# Antibody Fv design against a FeoA-like protein

The target is the ferrous iron transporter FeoA-like domain-containing protein from Gammaproteobacteria.

Target sequence: MKTQNITQAFPLAMASQGEWVKIDRVVGGKNLFKRLIAMGLIEETELQVLQRQKGNGIVVARGETRLALGIGMANKIMVVPIEEN

Starting Fv, numbered sequentially along each chain: VH: DVQLQESGPSLVKPSQTLSLTCSVTGDLIAEYENSWIRKFPGNRLEYMGFVDYDGSTGYNPSLKSRISITRDTSKNQYYLDLNSVTTEDTATYYCANIKGRYWGQGTLVTVSA VL: DIVLTQSPATLSVTPGNSVSLSCRASQSVDLFLHWYQQKSHESPRLLIKYAKFLSSGIPSRFSGSGSGTDFTLSINSVETEDFGMYFCQQDDDLPPTFGGGTKLEIK

Folding the sequences together gives this model.
Amino acid sequence: MKTQNITQAFPLAMASQGEWVKIDRVVGGKNLFKRLIAMGLIEETELQVLQRQKGNGIVVARGETRLALGIGMANKIMVVPIEEN
Amino acid sequence: DVQLQESGPSLVKPSQTLSLTCSVTGDLIAEYENSWIRKFPGNRLEYMGFVDYDGSTGYNPSLKSRISITRDTSKNQYYLDLNSVTTEDTATYYCANIKGRYWGQGTLVTVSA
Amino acid sequence: DIVLTQSPATLSVTPGNSVSLSCRASQSVDLFLHWYQQKSHESPRLLIKYAKFLSSGIPSRFSGSGSGTDFTLSINSVETEDFGMYFCQQDDDLPPTFGGGTKLEIK
């Protein structure tokens, strides 16, 4: 098994399709954070990357909810990898 | 999982500096915000301040000239120094991180002559 | 500083009944309101983040609602393990501040 420093966060935009991640923090201003809170994308939220959209977007699952995120937003959501549920 | 443990003296004399250490295991302190909170007798909680992942700090204005929060990332520890204490600083001191997701057990510090 | 006023100060309840705890902010804190539980001799435990989102490992009988200045923590069918202090906390404006707490006790 590969050893990984699970405390090192990386942008959600860089997560691989199928990968399970947990939100570590959000980088950006309060207005962005308010939008993310409204989508349920806050610290410790677990997501699965469902697909990487053509162009610059990403689709994630939060539980049974599917969320489409533009690349700008996905670059500001810092995540760490987690084990599949 | 992340674990936090406060350490330091339980008794401090007025006018001295209260110094506490938070030792963190299970994650690196350089990755997230690390904070100090205290609870006074009578169940009043006060946010004291933080040191963030980039080393920047923020302090409660009520404590400004008296408080310093520092860290040593090589030891995975962060510290509270509170200068010129009075009996009104008697409280249980907690370290916490990840916006309150993880807390230490708390340490009672009594300021008394 | 933003003042958070919690009511009631003490709430007596028979296990199995439901309760609601109030937190009112002196100015809008949007959704930046969090709820903590603290039992005797324990550290605070984060229950609800951003007014309405359950923290990891928190039972679904806890729920939060509100925005702006008026917030509610609800406990559906209180269990004996739920007795203790409950605090709201805001971090919309510096410094972060806590409410005075509500003591939930057995009737």
């Amino acid at each position: 098994m590969k050893t990984q420093n699970i405390t090192q966060a990386f942008p959600l935009a860089m997560a691989s399709q199928g990968e399970w991640v947990k939100i570590d923090r959000v980088v950006g201003g309060k207005n962005l954070f308010k939008r993310l809170i409204a989508m349920g994308l806050i610290e410790e939220t677990e997501l699965q990357v469902l697909q990487r959209q053509k162009g610059n977007g990403i689709v994630v699952a939060r539980g049974e909810t599917r969320l489409a995120l533009g690349i700008g937003m996905a670059n500001k959501i810092m995540v760490v990898p987690i084990e599949e549920n | 999982d992340v674990q936090l443990q406060e350490s330091g003296p339980s008794l401090v004399k007025p006018s001295q500096t209260l110094s506490l250490t938070c030792s963190v295991t299970g994650d690196l302190i350089a990755e997230y915000e690390n904070s100090w909170i205290r609870k006074f007798p009578g169940n009043r909680l006060e946010y004291m301040g933080f040191v963030d992942y980039d080393g920047s700090t923020g302090y409660n204005p009520s404590l400004k000239s008296r408080i310093s929060i520092t860290r040593d990332t090589s030891k995975n520890q962060y510290y509270l120094d509170l200068n010129s204490v009075t009996t009104e600083d008697t409280a249980t001191y907690y370290c916490a991180n990840i916006k309150g997701r993880y807390w230490g057990q708390g340490t009672l510090v009594t300021v008394s002559a | 500083d933003i003042v958070l006023t919690q009511s009631p100060a003490t709430l007596s309840v028979t296990p199995g009944n439901s309760v609601s705890l109030s937190c009112r902010a002196s100015q809008s804190v949007d959704l930046f309101l969090h709820w903590y539980q603290q039992k005797s001799h324990e550290s605070p435990r984060l229950l609800i983040k951003y007014a309405k989102f359950l923290s990891s490992g928190i039972p679904s009988r806890f729920s939060g609602s509100g925005s702006g200045t008026d917030f509610t923590l609800s406990i559906n069918s209180v269990e004996t393990e739920d007795f203790g202090m409950y605090f709201c906390q805001q971090d919309d404006d510096l410094p972060p501040t806590f409410g005075g707490g509500t003591k939930l006790e057995i009737k």

Every structure and effect described here comes from computational prediction, not measurement.

## Trial 1: light-chain F32Y/Y50R

Light-chain F32 rests against target K30, F33, K34 and I37. Light-chain Y50 contacts target F33, I37 and I42 and hydrogen-bonds to E43. With F32Y/Y50R, the Fv is a poorer predicted binder than the starting design, which remains the current lead. The variant cannot be placed reliably. An added hydroxyl and a charge may suit this largely hydrophobic patch badly, though their effects cannot be separated.

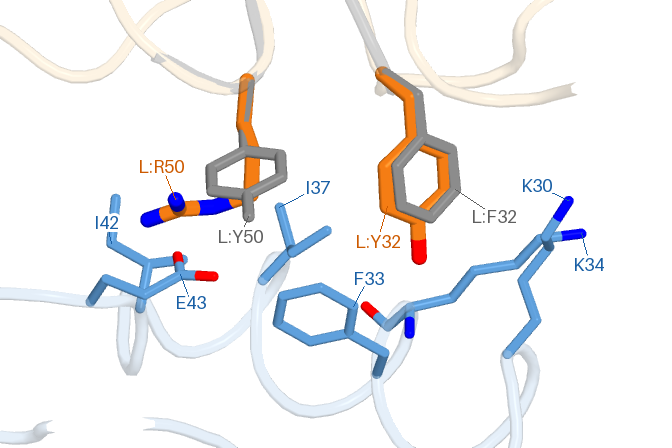
Light-chain F32Y/Y50R overlaid on the earlier pose, with old side chains gray, new ones orange, and target K30, F33, K34, I37, I42 and E43 blue. Dashes in these pictures mark polar contacts in a single prediction; only those that persist from model to model count as bonds in the text.

## Trial 2: heavy-chain E31L/R101K

Heavy-chain E31 makes a backbone hydrogen bond to target R25, while heavy-chain R101 grazes target E44. Predicted binding is about the same after E31L/R101K, and the pair is not kept. L31 contacts target T7, and K101 has no stable partner, suggesting an exchange of minor contacts.

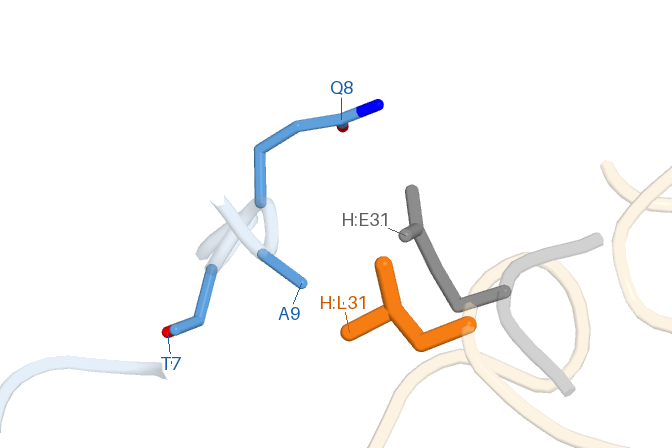
Heavy-chain E31L with target T7, Q8 and A9.

## Trial 3: light-chain D30N

Light-chain D30 lies against target K34 and forms a salt bridge with it. D30N gives a poorer predicted binder. Its pose is uncertain, but the neutral amide probably gives up the charge pairing without adding useful surface.

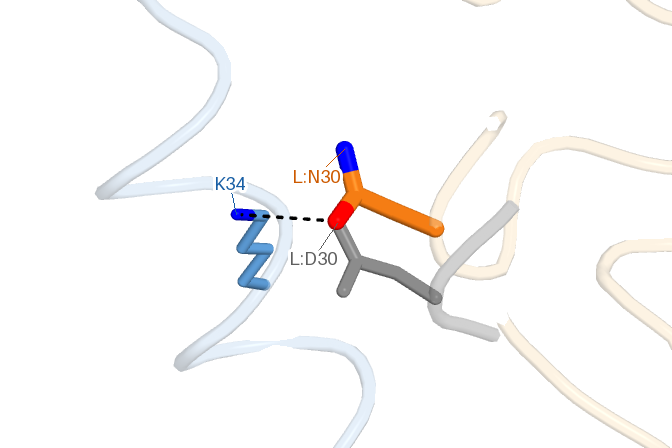
Light-chain D30N with target K34.

## Trial 4: heavy-chain G26W

Heavy-chain G26, in CDR-H1, has no consistent contact with the target. The G26W variant is a poorer predicted binder. No dependable pose emerges, so contacts cannot explain the result; the loop may need glycine's flexibility or small size.

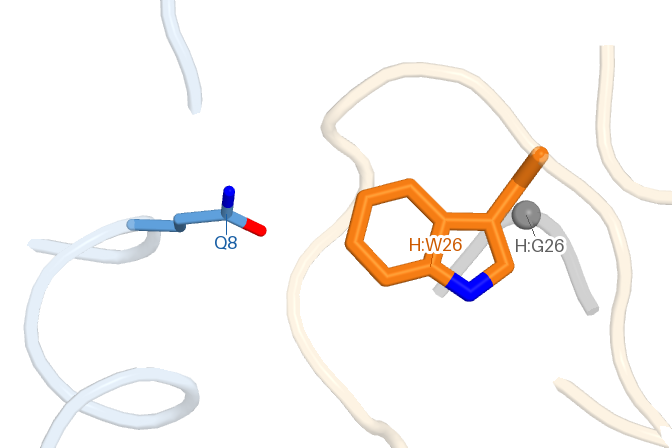
Heavy-chain G26W with target Q8.

## Trial 5: light-chain F32W/Y50M

Light-chain F32 and Y50 together cover the target's helical face from K30 to I37 and its loop residues I42 and E43. F32W/Y50M makes the Fv a poorer predicted binder. Its placement is unresolved. Tryptophan may crowd the helix, or methionine may fail to replace the tyrosine's ring and hydrogen bond.

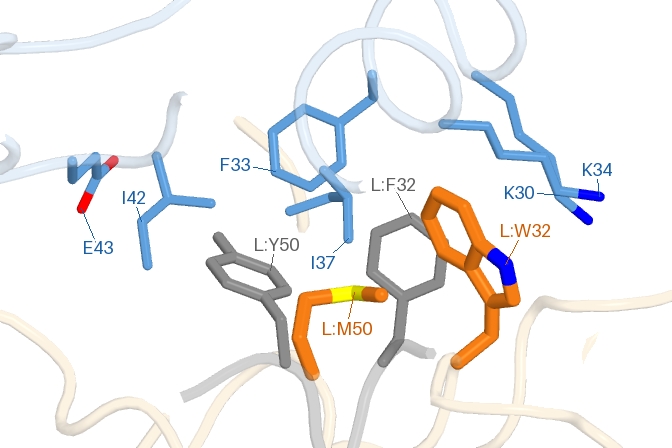
Light-chain F32W/Y50M with target K30, F33, K34, I37, I42 and E43.

## Trial 6: light-chain D30W

This substitution replaces the CDR-L1 aspartate that pairs with target K34 with a large aromatic residue. The result is a better predicted binder and becomes the current lead. W30 lies against target K34 and I37, while light-chain L31 loses its I37 contact. Heavy-chain L28 now meets target Q8, and heavy-chain D27 approaches the similarly charged target D24. Covering the isoleucine and the lysine's hydrocarbon stem probably more than repays the lost salt bridge.

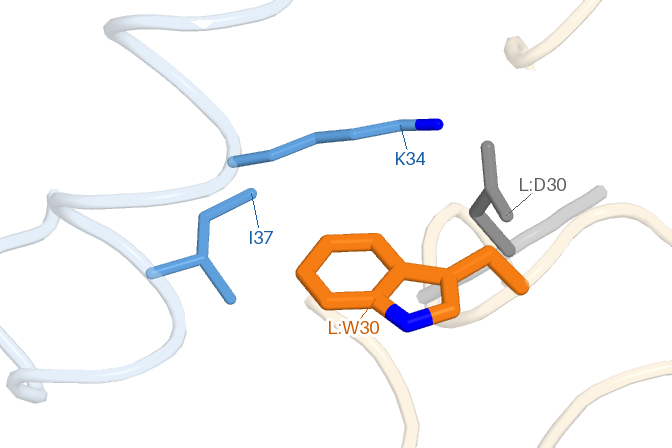
Light-chain D30W with target K34 and I37.

## Trial 7: heavy-chain E31Y

In the current lead, heavy-chain E31 has its backbone hydrogen bond to target R25 and sits near the acidic target D24. E31Y leaves predicted binding essentially unchanged and is not adopted. Y31 keeps the bond and touches target Q8, so relieving the charge repulsion seems to matter little here.

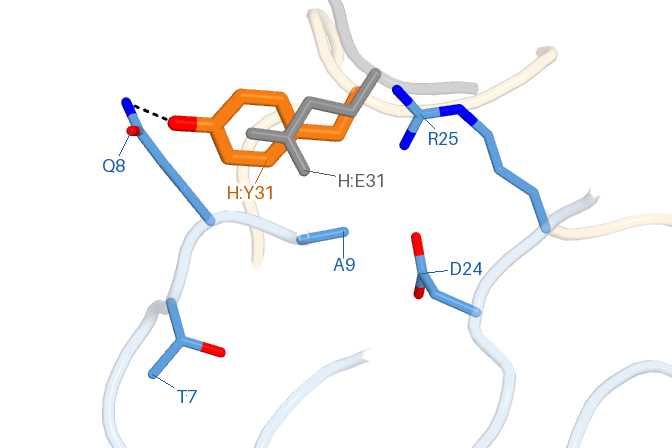
Heavy-chain E31Y with target T7, Q8, A9, D24 and R25.

## Trial 8: light-chain F53S

Light-chain F53, in CDR-L2, covers target loop residues G40 and I42. F53S yields a much poorer predicted binder. There is no reliable pose, but a small polar serine probably leaves bare the surface that the ring buries.

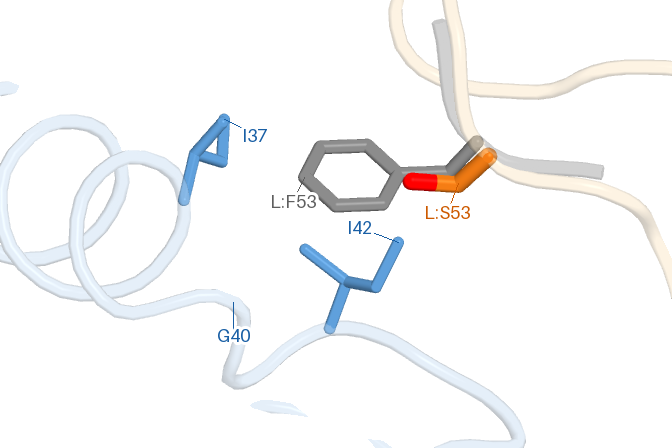
Light-chain F53S with target I37, G40 and I42.

## Trial 9: heavy-chain I98K

Heavy-chain I98 sits in CDR-H3 without a lasting target contact. With I98K, the Fv is a much better predicted binder and takes over as the current lead. K98 only just reaches target D24. Heavy-chain D27 is no longer close to that aspartate, and heavy-chain L28 leaves target Q8. A positive charge near D24 plausibly helps, although so slight a contact does not explain the size of the gain.

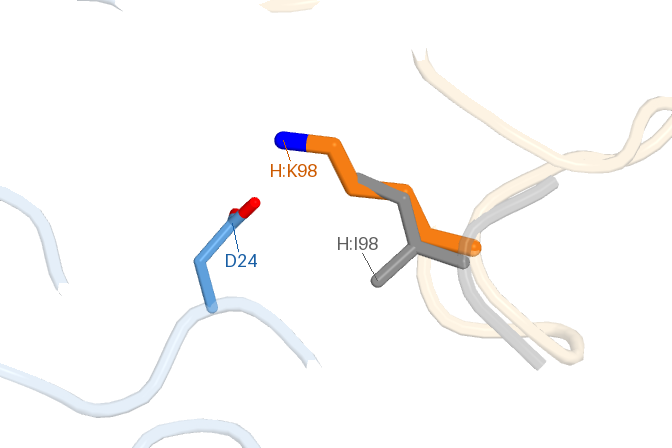
Heavy-chain I98K with target D24.

## Trial 10: heavy-chain K98T / light-chain W30D

Heavy-chain K98 brushes target D24, and light-chain W30 covers target K34 and I37. Changing them to threonine and aspartate produces a much poorer predicted binder. T98 finds no steady partner, while D30 restores the K34 salt bridge but misses I37. Losing the positive charge and losing the aromatic surface probably both contribute.

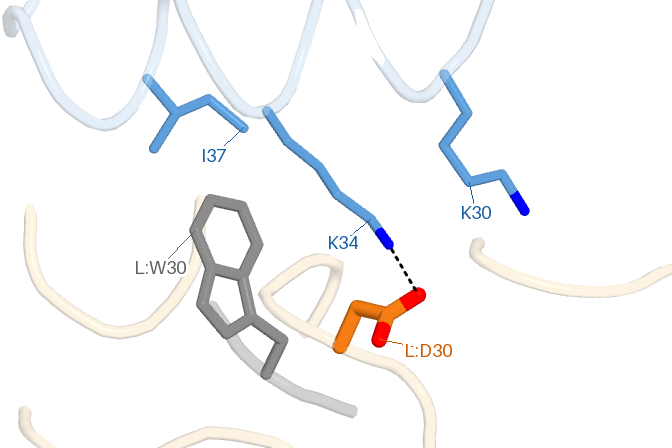
Light-chain W30D with target K30, K34 and I37.

## Trial 11: light-chain Y50L

Light-chain Y50 spans target F33, I37, I42 and E43, hydrogen-bonding to the last. Y50L is a much poorer predicted binder than the current lead. Leucine retains I37 and I42 but loses F33 and E43. Hydrophobicity alone appears insufficient without the tyrosine's reach and hydroxyl.

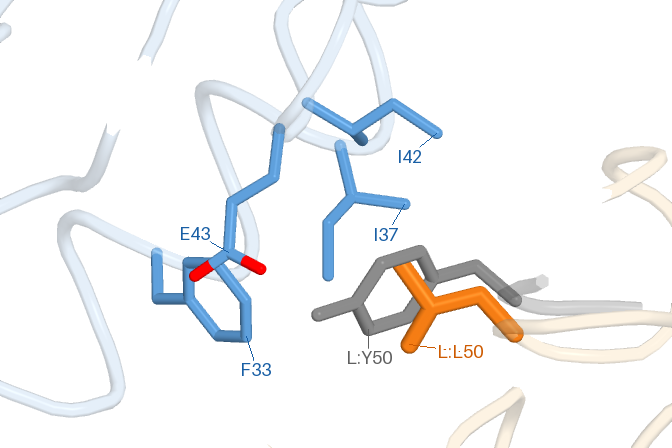
Light-chain Y50L with target F33, I37, I42 and E43.

## Trial 12: heavy-chain Y32V / light-chain Y50I

Heavy-chain Y32 contacts and hydrogen-bonds to target D24, while light-chain Y50 bridges the target's helix and loop. Replacing them with valine and isoleucine leaves a much poorer predicted binder. The pose is uncertain. Neither new side chain can hydrogen-bond, which may matter, but the cost of Y32V alone is unknown.

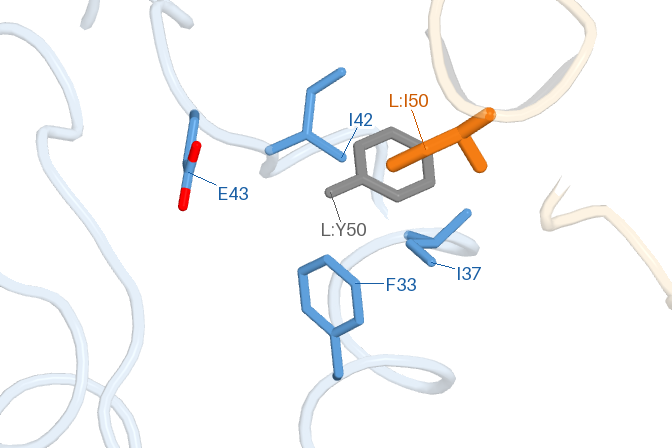
Light-chain Y50I with target F33, I37, I42 and E43.

## Trial 13: heavy-chain E31Y/D52N

Heavy-chain E31 now only skims target Q8 and R25, and heavy-chain D52, in CDR-H2, has no stable target contact. E31Y/D52N is a better predicted binder and is carried forward as the current lead. Y31 lies against target R25, while N52 still lacks a partner. Target E44 gains packing from heavy-chain R101 and a salt bridge from light-chain K49.

Removing two negative charges may favor approach to the target's acidic residues. Neither substitution can take sole credit, since E31Y alone makes little difference in trial 7, in a design without K98, and D52N is untested alone.

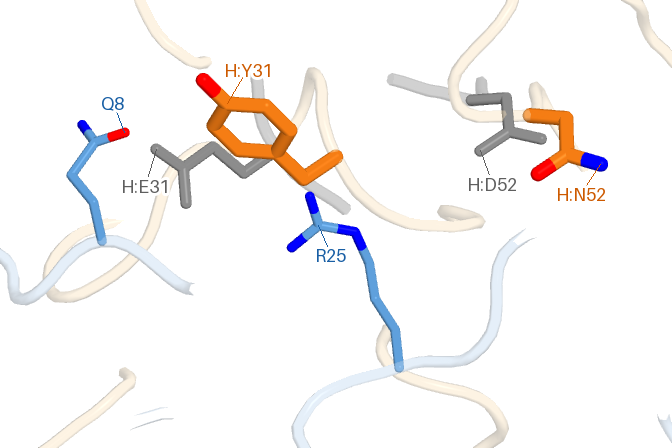
Heavy-chain E31Y/D52N with target Q8 and R25.

## Trial 14: light-chain W30D

Light-chain W30, resting on target K34 and I37, reverts to aspartate with no other change. This makes a poorer predicted binder. D30 offers only the K34 salt bridge, and heavy-chain R101 loses its packing against target E44. As in trial 6, broad coverage of the helix seems worth more than charge pairing.

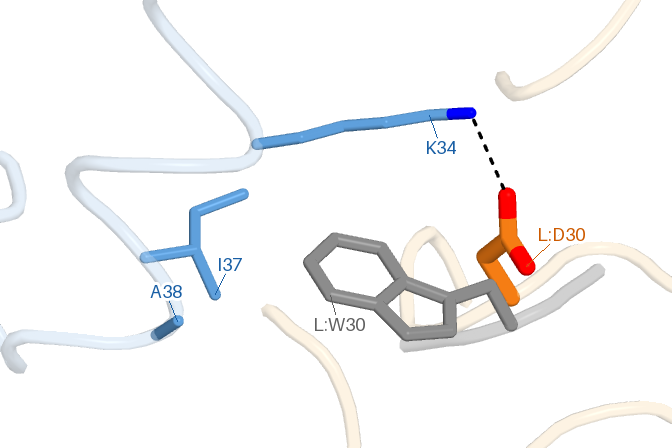
Light-chain W30D with target K34, I37 and A38.

## Trial 15: light-chain K49H/F53Q

Light-chain K49, a framework residue, touches target I42, hydrogen-bonds to the E43 backbone and forms a salt bridge with E44. Light-chain F53 covers target G40 and I42. After K49H/F53Q, the Fv is a much poorer predicted binder. H49 contacts I42 and E43 without either polar bond, and Q53 keeps only I42. Either set of losses could account for the decline.

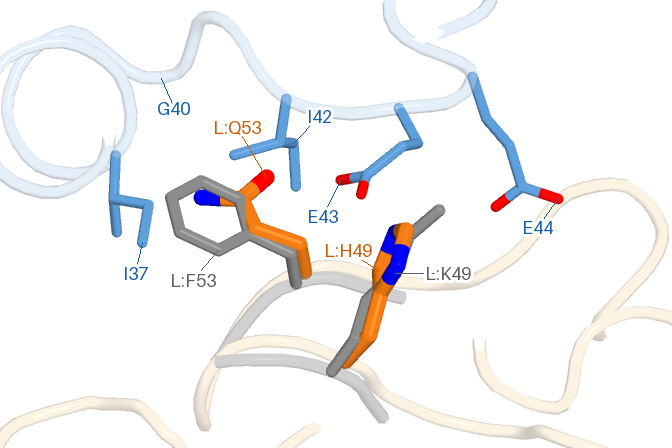
Light-chain K49H/F53Q with target I37, G40, I42, E43 and E44.

## Trial 16: heavy-chain Y31Q / light-chain W30I

Heavy-chain Y31 leans on target R25, and light-chain W30 on target K34 and I37. Glutamine and isoleucine in their places give a much poorer predicted binder. Q31 makes a backbone hydrogen bond to R25, I30 reaches only K34, and heavy-chain R101 stops packing against target E44. Reduced aromatic surface is a likely cause, though each substitution's share is unclear.

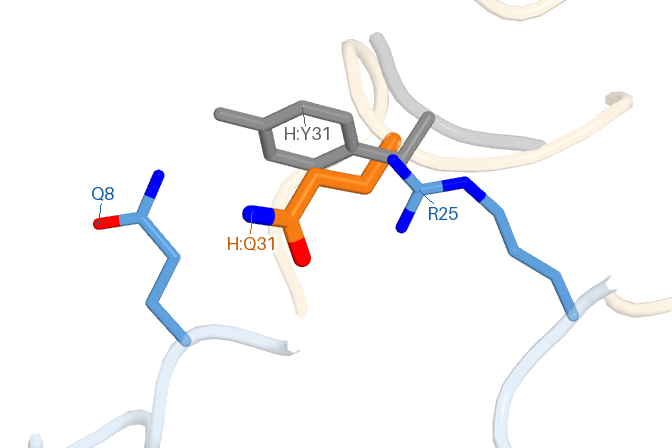
Heavy-chain Y31Q with target Q8 and R25.

## Final design

The best design comes from trial 13 and carries heavy-chain E31Y/D52N/I98K and light-chain D30W. It is a much better predicted binder than the start. Its interface is confidently modelled and includes salt bridges from heavy-chain K98 and R101 to target D24 and E44, respectively.

Final Fv: VH: DVQLQESGPSLVKPSQTLSLTCSVTGDLIAYYENSWIRKFPGNRLEYMGFVNYDGSTGYNPSLKSRISITRDTSKNQYYLDLNSVTTEDTATYYCANKKGRYWGQGTLVTVSA VL: DIVLTQSPATLSVTPGNSVSLSCRASQSVWLFLHWYQQKSHESPRLLIKYAKFLSSGIPSRFSGSGSGTDFTLSINSVETEDFGMYFCQQDDDLPPTFGGGTKLEIK

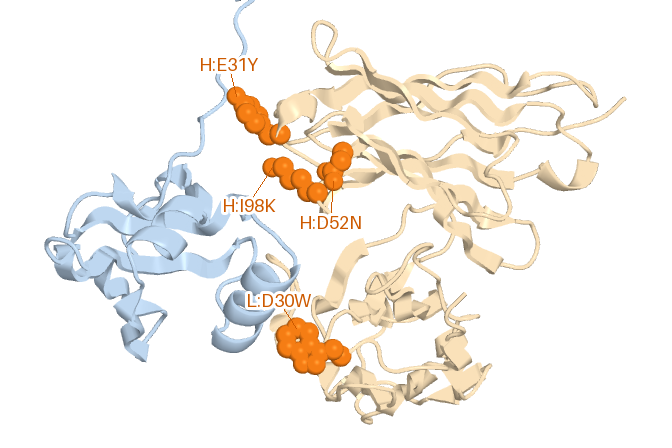
The final complex, with the target pale blue, the Fv pale orange and side chains that differ from the start as orange spheres.

## What this target wants from a binder

The predictions favor light-chain aromatics over the target's K30–I37 helical face and the neighboring G40 and I42. W30, Y50 and F53 each have support from single substitutions, with Y50 also supplying a hydrogen bond to target E43. Light-chain F32 sits centrally but is tested only alongside changes to Y50.

Around this patch, the favored design has complementary charges: heavy-chain K98 at target D24, heavy-chain R101 and light-chain K49 at target E44, and light-chain D92 at target K30. Of these, only K98 has an isolated predicted benefit. Heavy-chain Y31 and Y32 add ring contacts around target D24 and R25, although position 31 tolerates several side chains.

The predictions argue against replacing the light-chain aromatics with smaller aliphatic or polar residues, removing the charge at light-chain position 30 without adding packing, and putting a bulky side chain at heavy-chain G26.